Engineer: An arginine stands out on this helical site, among leucines and acidic side chains. The target is a Streptomyces gas vesicle protein: MIGFVGWVLRRVVAEAERVYYDPATVQGELKALEEQLTSGLVDEAEFDRREDELLDRLAEVRRRNDGNGTA

The starting binder is a nanobody, numbered sequentially: QVQLQESGGGLVQPGGSLRLSCAASGSTDRIKIMGWYRQDPGKGRELVALITKRGVAWYAGSVKGRFTISRDNAKNTVYLEMSSLKPEDTAVYYCNAETLSGGGILEDFWGQGTQVTVSS

Co-folded model of the target and the binder:
């Protein structure tokens, strides 16, 4: 059991990194942001800012996946 | 829809330079990400560089420090400045544009490709 806490922490960090750099995660956040705009929860200026941030993140995801990554 | 027209390819000696251009037309207000890919015959397509609307650029390791991507949003045009060219850079270079069509889904549009040949 000595390494169990370290093993758990490494798995949590690894899973968080996998989710962060998964293109599907960014696509889901873009969809949610679109729904916030159409529901009036954010205005167009805030939508544009957050959309651009998400697209910058998607570009980073693709760089990490070496261009031949997910479809 | 979006149409892409590349230009600037050609034959160049090793160590030389080329500037590729890609002009987008059609429904360009939805273009979010633009980039360049390249492909040798019989091989898979390789990402070379991409750039976001805010100018955040990313490069393949094989071209980093030699290629520069830039974008003119007013003209809906993306450029690839290629310097210190090597024979292994020989490929067909394809322009790519991605639009958001709703639901968080990016749709890809491709140019017809422009040949870059680096040979003595």
């Amino acid at each position: 059991m000595i390494g169990f806490v370290g093993w758990v922490l490494r798995r949590v960090v690894a899973e968080a990194e996998r989710v962060y750099y998964d293109p599907a995660t960014v696509q889901g956040e873009l969809k949610a942001l679109e729904e916030q705009l159409t529901s009036g929860l954010v205005d167009e200026a805030e939508f544009d800012r957050r959309e651009d941030e998400l697209l910058d993140r998607l570009a980073e995801v693709r760089r990490r996946n070496d261009g031949n990554g997910t479809a | 829809q979006v149409q892409l027209q590349e230009s600037g390819g050609g034959l160049v000696q090793p160590g030389g330079s080329l500037r590729l251009s890609c002009a987008a037309s059609g429904s360009t207000d939805r273009i979010k990400i633009m980039g360049w890919y390249r492909q040798d015959p019989g091989k898979g397509r390789e990402l070379v560089a991409l750039i976001t609307k805010r100018g955040v650029a990313w490069y393949a390791g094989s071209v980093k420090g030699r290629f520069t991507i830039s974008r003119d949003n007013a003209k809906n045009t993306v450029y690839l400045e290629m310097s210190s060219l090597k024979p292994e850079d020989t490929a067909v270079y394809y322009c790519n544009a991605e639009t958001l069509s709703g639901g968080g889904i990016l749709e890809d549009f491709w140019g017809q490709g422009t040949q870059v040949t680096v040979s003595s």

Analyst: That is the target's Arg62, which begins in a salt bridge with binder Glu98. Every structure and every change in binding here is computed, and none is confirmed by measurement.

Engineer: Take L50F, G104R and L106I. Binder Leu50 rests against target Ala59 and Arg62, Gly104 skims the target's Gln27 to Glu34 stretch, and Leu106 meets target Leu58. Is predicted binding up, down or flat?

Analyst: Down. The variant has no reliable pose. Added bulk at 50 or 104 may crowd the helices, but the substitutions can't be judged separately.

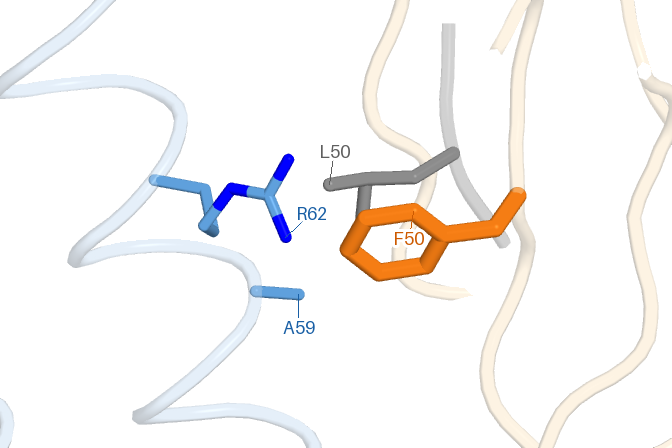
L50F near target Ala59 and Arg62, with the old side chain gray, the new one orange and target residues blue. Only one of the repeated predictions is pictured each time, with dashes for its possible hydrogen bonds; a bond that most other predictions lack is treated as absent in the text.

Engineer: In V56L with L106Y, binder Val56 starts against target Asp56, and Leu106 against target Leu58. Does this variant retain less predicted affinity than the starting design?

Analyst: Yes, less, and its placement is uncertain. Both side chains grow, so either might outsize its space.

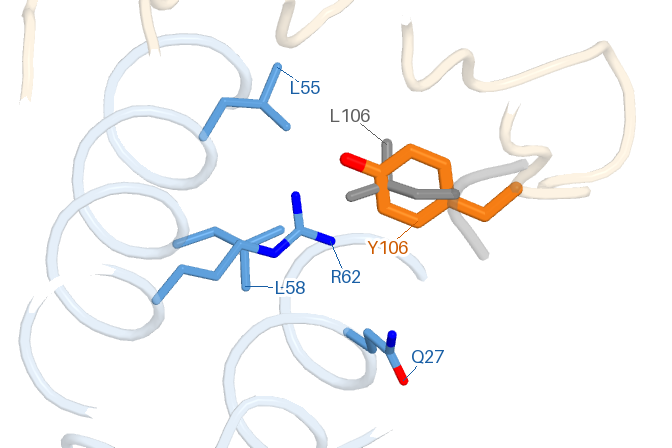
L106Y, overlaid on the earlier pose, with target Gln27, Leu55, Leu58 and Arg62.

Engineer: I only have budget for predicted improvements. L50Q and W58V replace the binder's leucine on target Ala59 and Arg62 and its tryptophan on target Arg63. Do they qualify?

Analyst: They do; predicted binding rises sharply, making this the best design so far. Binder Gln50 hydrogen-bonds to target Arg62, while Val58 touches target Ala59 and Arg63. A compact valine may let CDR2 settle against the helix, though neither substitution is isolated.

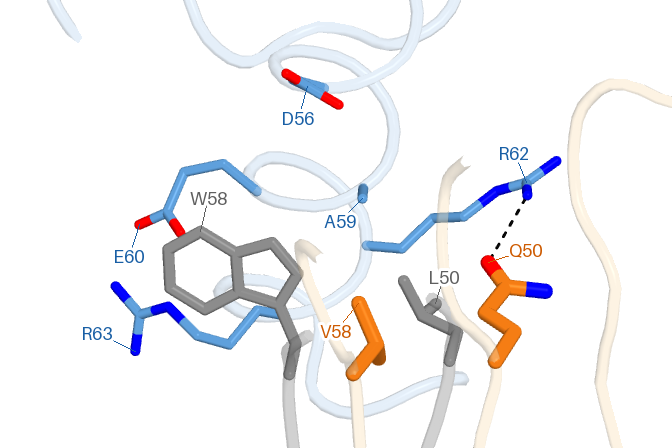
W58V and L50Q facing target Ala59, Arg62 and Arg63.

Engineer: Binder Gly103 makes a backbone hydrogen bond to target Glu34, and Gly104 grazes that same helix. Tell me whether G103K with G104L affects binding.

Analyst: It seems to: predicted binding weakens greatly, with no dependable pose. Glycine allows close approach and backbone angles that other residues resist, and this CDR3 turn may need that.

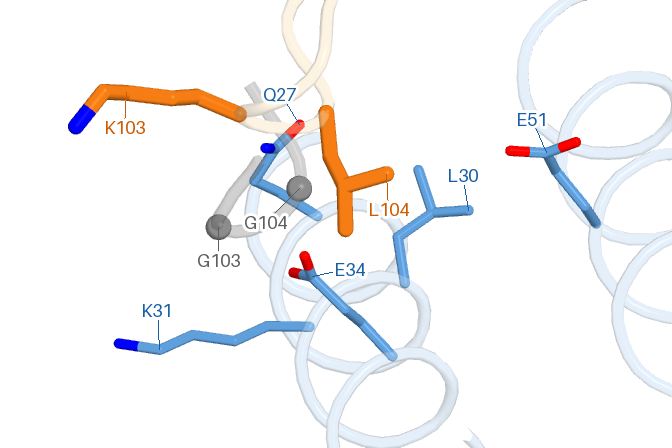
G104L and G103K near target Gln27, Leu30, Lys31 and Glu34.

Engineer: E98W and G103A replace the binder's salt-bridge partner for target Arg62 and its glycine bonded to target Glu34. Is predicted binding unchanged?

Analyst: No, it falls steeply, and the complex is poorly defined. Tryptophan could be too large there, or even a methyl could disturb the turn.

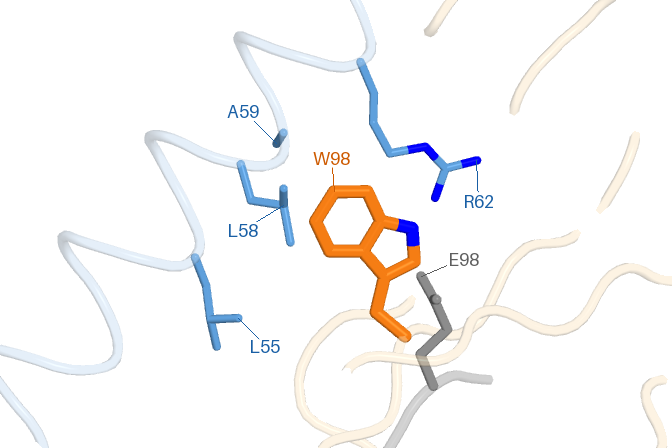
E98W among target Leu55, Leu58, Ala59 and Arg62.

Engineer: Consider K32E, V58Q and E98Y. Binder Lys32 pairs with target Glu51 and leans on Leu55, Val58 covers target Ala59 and Arg63, and Glu98 pairs with target Arg62. Up, down or flat?

Analyst: Far down, by prediction. The pose shifts and both salt bridges go, as do the binder's Gln50 and Thr52 hydrogen bonds. New ones, including binder Gln58 to target Glu60, don't compensate. Putting glutamate near target Glu51 plausibly replaces attraction with repulsion.

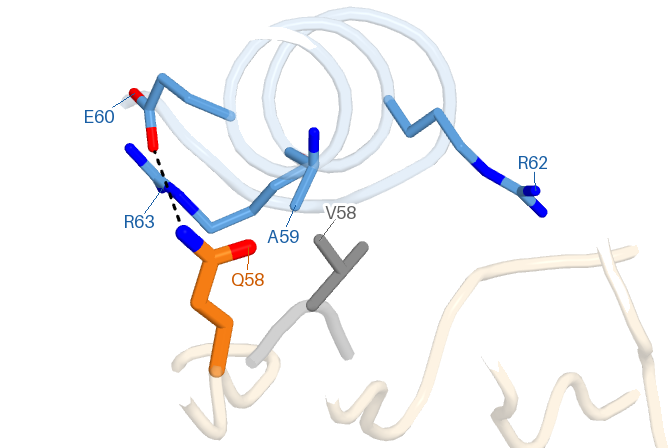
V58Q beside target Ala59, Glu60, Arg62 and Arg63.

Engineer: Binder Arg54 lies along target Asp52 and Glu53 and salt-bridges to Asp56, while binder Val56 touches target Asp56 and Ala59. Does R54N with V56P retain less affinity than the best design so far?

Analyst: Yes, much less is predicted. Binder Asn54 hydrogen-bonds to target Asp52 and Pro56 still meets target Asp56, but the salt bridges from binder positions 53 and 54 vanish. A neutral amide is probably a poor replacement for positive charge on this acidic patch.

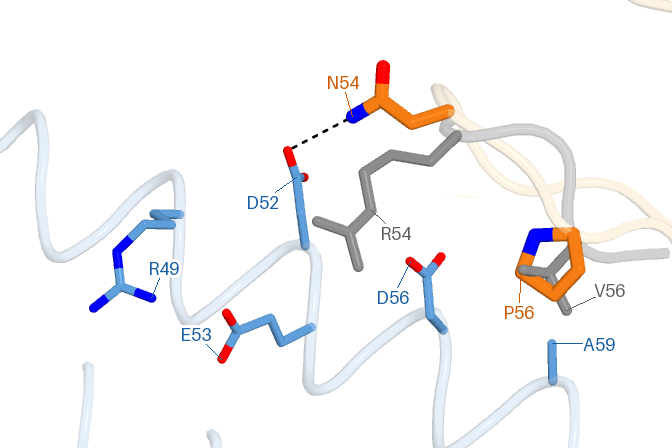
R54N and V56P near target Asp52, Glu53, Asp56 and Ala59.

Engineer: Y59W changes a binder tyrosine that just reaches target Asp66, and G103T changes the glycine bonded to target Glu34. Is that worth my budget?

Analyst: It isn't; predicted binding drops. Binder Trp59 finds no lasting contact, and Thr103 only brushes target Lys31, without the backbone bond. That fits a preference for glycine, although position 103 never changes alone.

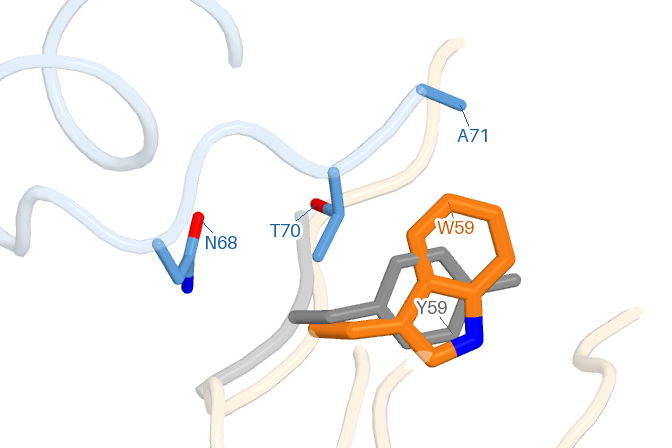
Y59W with target Asn68, Thr70 and Ala71.

Engineer: Binder Thr52 hydrogen-bonds to target Asp56, Lys53 pairs with target Asp52, and Val58 sits on target Ala59 and Arg63. Do T52K, K53N and V58Q affect binding?

Analyst: They seem to: predicted binding is much weaker, and no pose is trustworthy. Lysine suits an acidic surface in principle, but may be too long for the threonine's place, while the neighboring charge is removed.

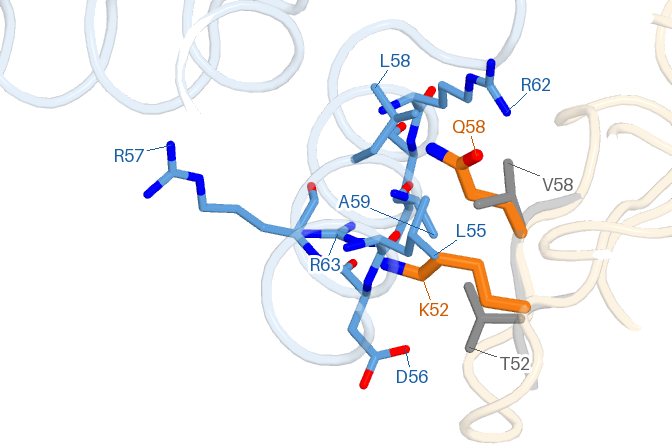
T52K and V58Q, overlaid on the earlier pose, with target Asp56, Ala59 and Arg63.

Engineer: Try R54K, V58P and L100I. Binder Arg54 bridges to target Asp56, Val58 contacts target Ala59 and Arg63, and Leu100 contacts target Leu30 and Glu51. Does predicted binding stay put?

Analyst: No, it declines. Binder Pro58 adds target Glu60 and Ile100 adds target Leu55, but Lys54 merely rests on target Asp52, and the salt bridges from binder 53 and 54 disappear. Arginine's reach and broad guanidinium group may matter beyond its charge.

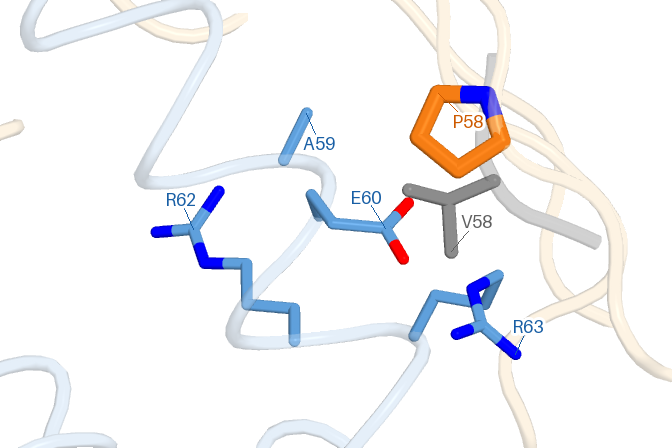
V58P against target Ala59, Glu60, Arg62 and Arg63.

Engineer: I33L and G104M both change light contacts: binder Ile33 with target Leu55, Leu58 and Arg62, and Gly104 with the target's Gln27 to Glu34 stretch. Which way does the prediction go?

Analyst: Down. Binder Leu33 stays marginal, while Met104 nestles against target Leu30, Lys31, Glu34 and Phe47. However, binder Gln50 loses its hydrogen bond and Lys53 its salt bridge. Filling space at CDR3 may unseat CDR2.

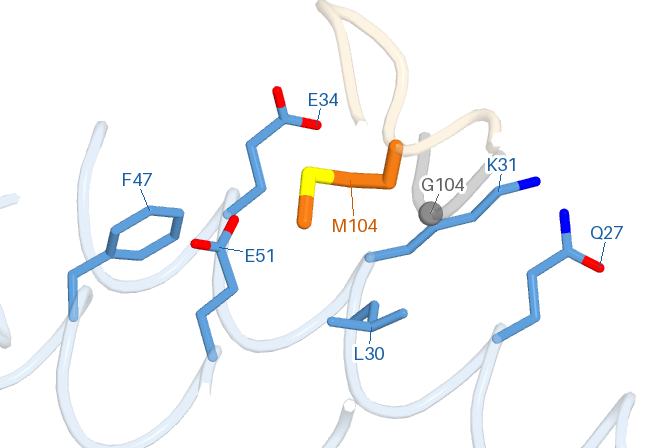
G104M among target Leu30, Lys31, Glu34 and Phe47.

Engineer: Binder Thr52 and Arg54 both hold target Asp56, by hydrogen bond and salt bridge respectively. Does T52D with R54L retain less predicted affinity?

Analyst: Yes, far less, with no convincing pose. Adding an acid and removing a base likely sets CDR2 against the target's negative charge.

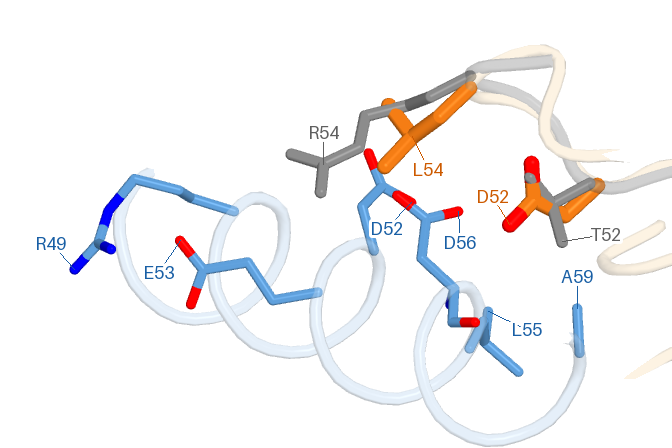
R54L and T52D, overlaid on the earlier pose, with target Asp52, Glu53 and Asp56.

Engineer: E98I replaces the binder glutamate paired with target Arg62, while T99V and I105M change residues without regular target contact. Does this variant earn my budget?

Analyst: It does; predicted binding improves, and it becomes the best design so far. Binder Ile98 lies against target Arg62, Val99 stays clear of the target, and Met105 grazes target Gln27. The pose shifts: binder Ile33 gains target Leu58 and Ala59, and Tyr37 hydrogen-bonds to target Asp66, though Gln50 loses its hydrogen bond. Better nonpolar packing may outweigh the lost salt bridge, but the credit belongs to the whole set.

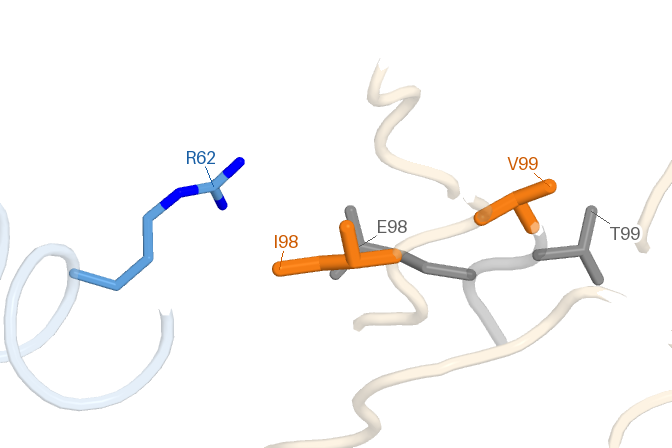
E98I and T99V with target Arg62.

Engineer: Binder Gln50 now just leans on target Arg62, and Leu106 touches target Gln27 and Leu58. Tell me whether Q50L with L106I matters.

Analyst: It seems to: predicted binding strengthens, so both carry forward. Binder Leu50 keeps the Arg62 contact, Ile106 adds target Leu30, and Ile33 gains target Leu55. With glutamine's hydrogen bond already gone, leucine may better suit the arginine's hydrocarbon stem. L106I also appears in the first variant, so its effect depends on context or is masked there.

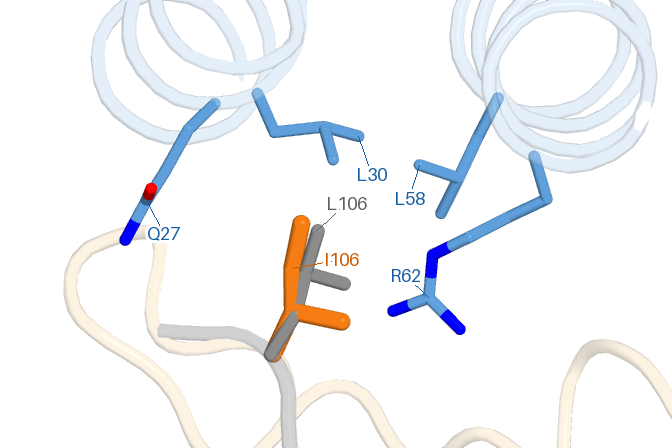
L106I among target Gln27, Leu30, Leu58 and Arg62.

Engineer: Binder Ile33 covers target Leu55, Leu58 and Ala59, and Leu100 covers target Leu30, Glu51 and Leu55. Do I33E and L100N leave predicted binding unchanged?

Analyst: No, it drops heavily, and the binder has no settled placement. Burying a charge and an amide against leucines probably costs hydration without supplying polar partners.

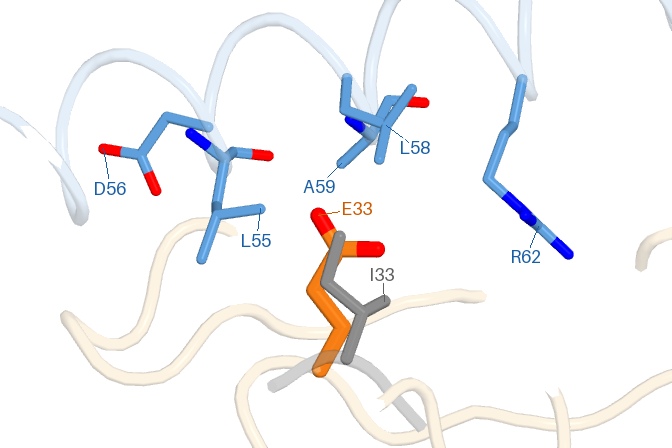
I33E near target Leu55, Leu58 and Ala59.

Engineer: I33T changes that same binder isoleucine, and V56I changes the valine on target Asp56. Up, down or flat?

Analyst: About flat in the prediction, so neither is kept. Binder Thr33 only skims target Leu55, while Ile56 maintains the Asp56 contact. The thinner packing doesn't explain the tie; a small, uncharged residue may be tolerated at 33, or the substitutions may offset each other.

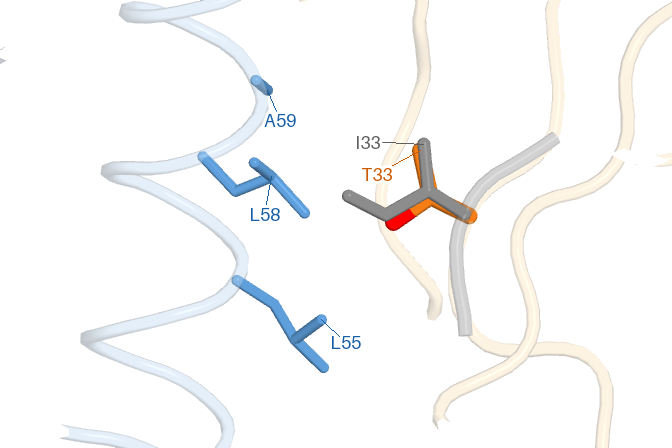
I33T beside target Leu55, Leu58 and Ala59.

Engineer: Binder Ile98 now lightly contacts target Leu58 and Arg62, while Ile106 sits against target Gln27, Leu30 and Leu58. Does I98D with I106A retain less predicted affinity?

Analyst: Yes, much less, and the pose is unresolved. Alanine likely leaves the target's leucines uncovered, and aspartate may be too short to recreate glutamate's salt bridge.

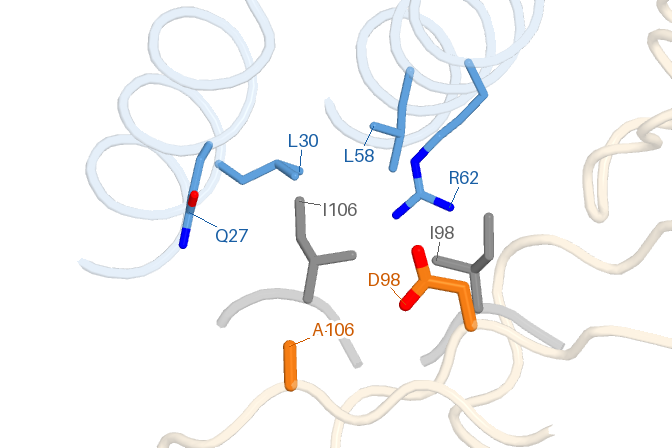
I106A and I98D, overlaid on the earlier pose, with target Gln27, Leu30, Leu58 and Arg62.

Engineer: Binder Lys32 pairs with target Glu51 and touches Leu55, and Gly104 now has a backbone hydrogen bond to target Gln27. Would K32F with G104Y qualify for my budget?

Analyst: It wouldn't; predicted binding decreases. Binder Phe32 keeps target Leu55, and Tyr104 spreads over target Leu30, Lys31 and Glu34. But the salt bridge and the backbone bonds from binder 103 and 104 are gone, and aromatic contact apparently can't replace them.

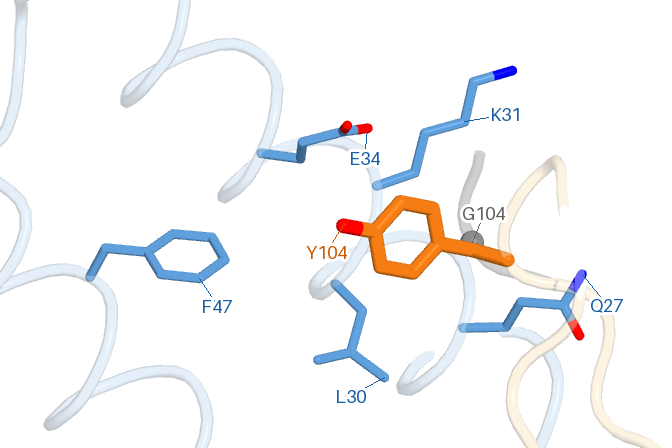
G104Y near target Gln27, Leu30, Lys31 and Glu34.

Engineer: Which design comes out best overall?

Analyst: The one carrying W58V, E98I, T99V, I105M and L106I, with position 50 back to leucine. It is predicted to bind far better than the start, with a confidently modelled interface: QVQLQESGGGLVQPGGSLRLSCAASGSTDRIKIMGWYRQDPGKGRELVALITKRGVAVYAGSVKGRFTISRDNAKNTVYLEMSSLKPEDTAVYYCNAIVLSGGGMIEDFWGQGTQVTVSS

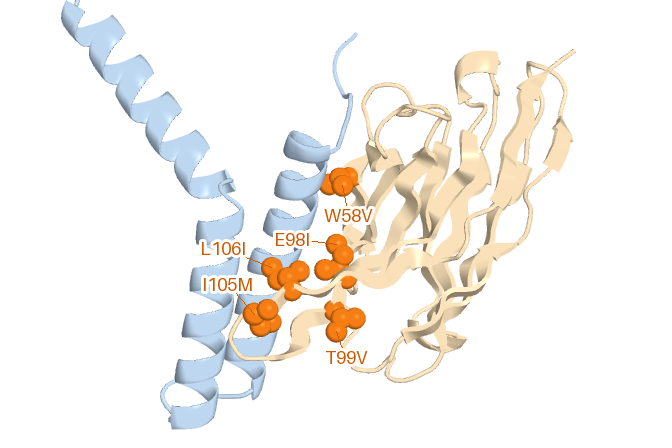
The whole final complex, target pale blue and binder pale orange, with side chains that differ from the start as orange spheres.

Engineer: So what does this target want from a binder?

Analyst: The predictions favor medium-sized aliphatic side chains at binder 33, 100 and 106 over target Leu30, Leu55 and Leu58, with a compact valine at 58 against target Ala59 and Arg63. Around that core, they favor binder Lys32 for target Glu51, and Thr52 and Arg54 for target Asp56. Glycines at binder 103 and 104 let the backbone bond to target Glu34 and Gln27.

Target Arg62 is flanked by binder Leu47 and Leu50 and pairs with binder Asp108, so position 98 needn't be acidic. The framework contributes too, with binder Tyr37 and Leu47 hydrogen-bonding to target Asp66.

Since substitutions come in groups, individual preferences remain inferences. On that footing, the predictions advise against acids facing the target's acidic patch, charge buried on its leucines, shrinking binder 106 to alanine, and adding side chains to the glycine turn.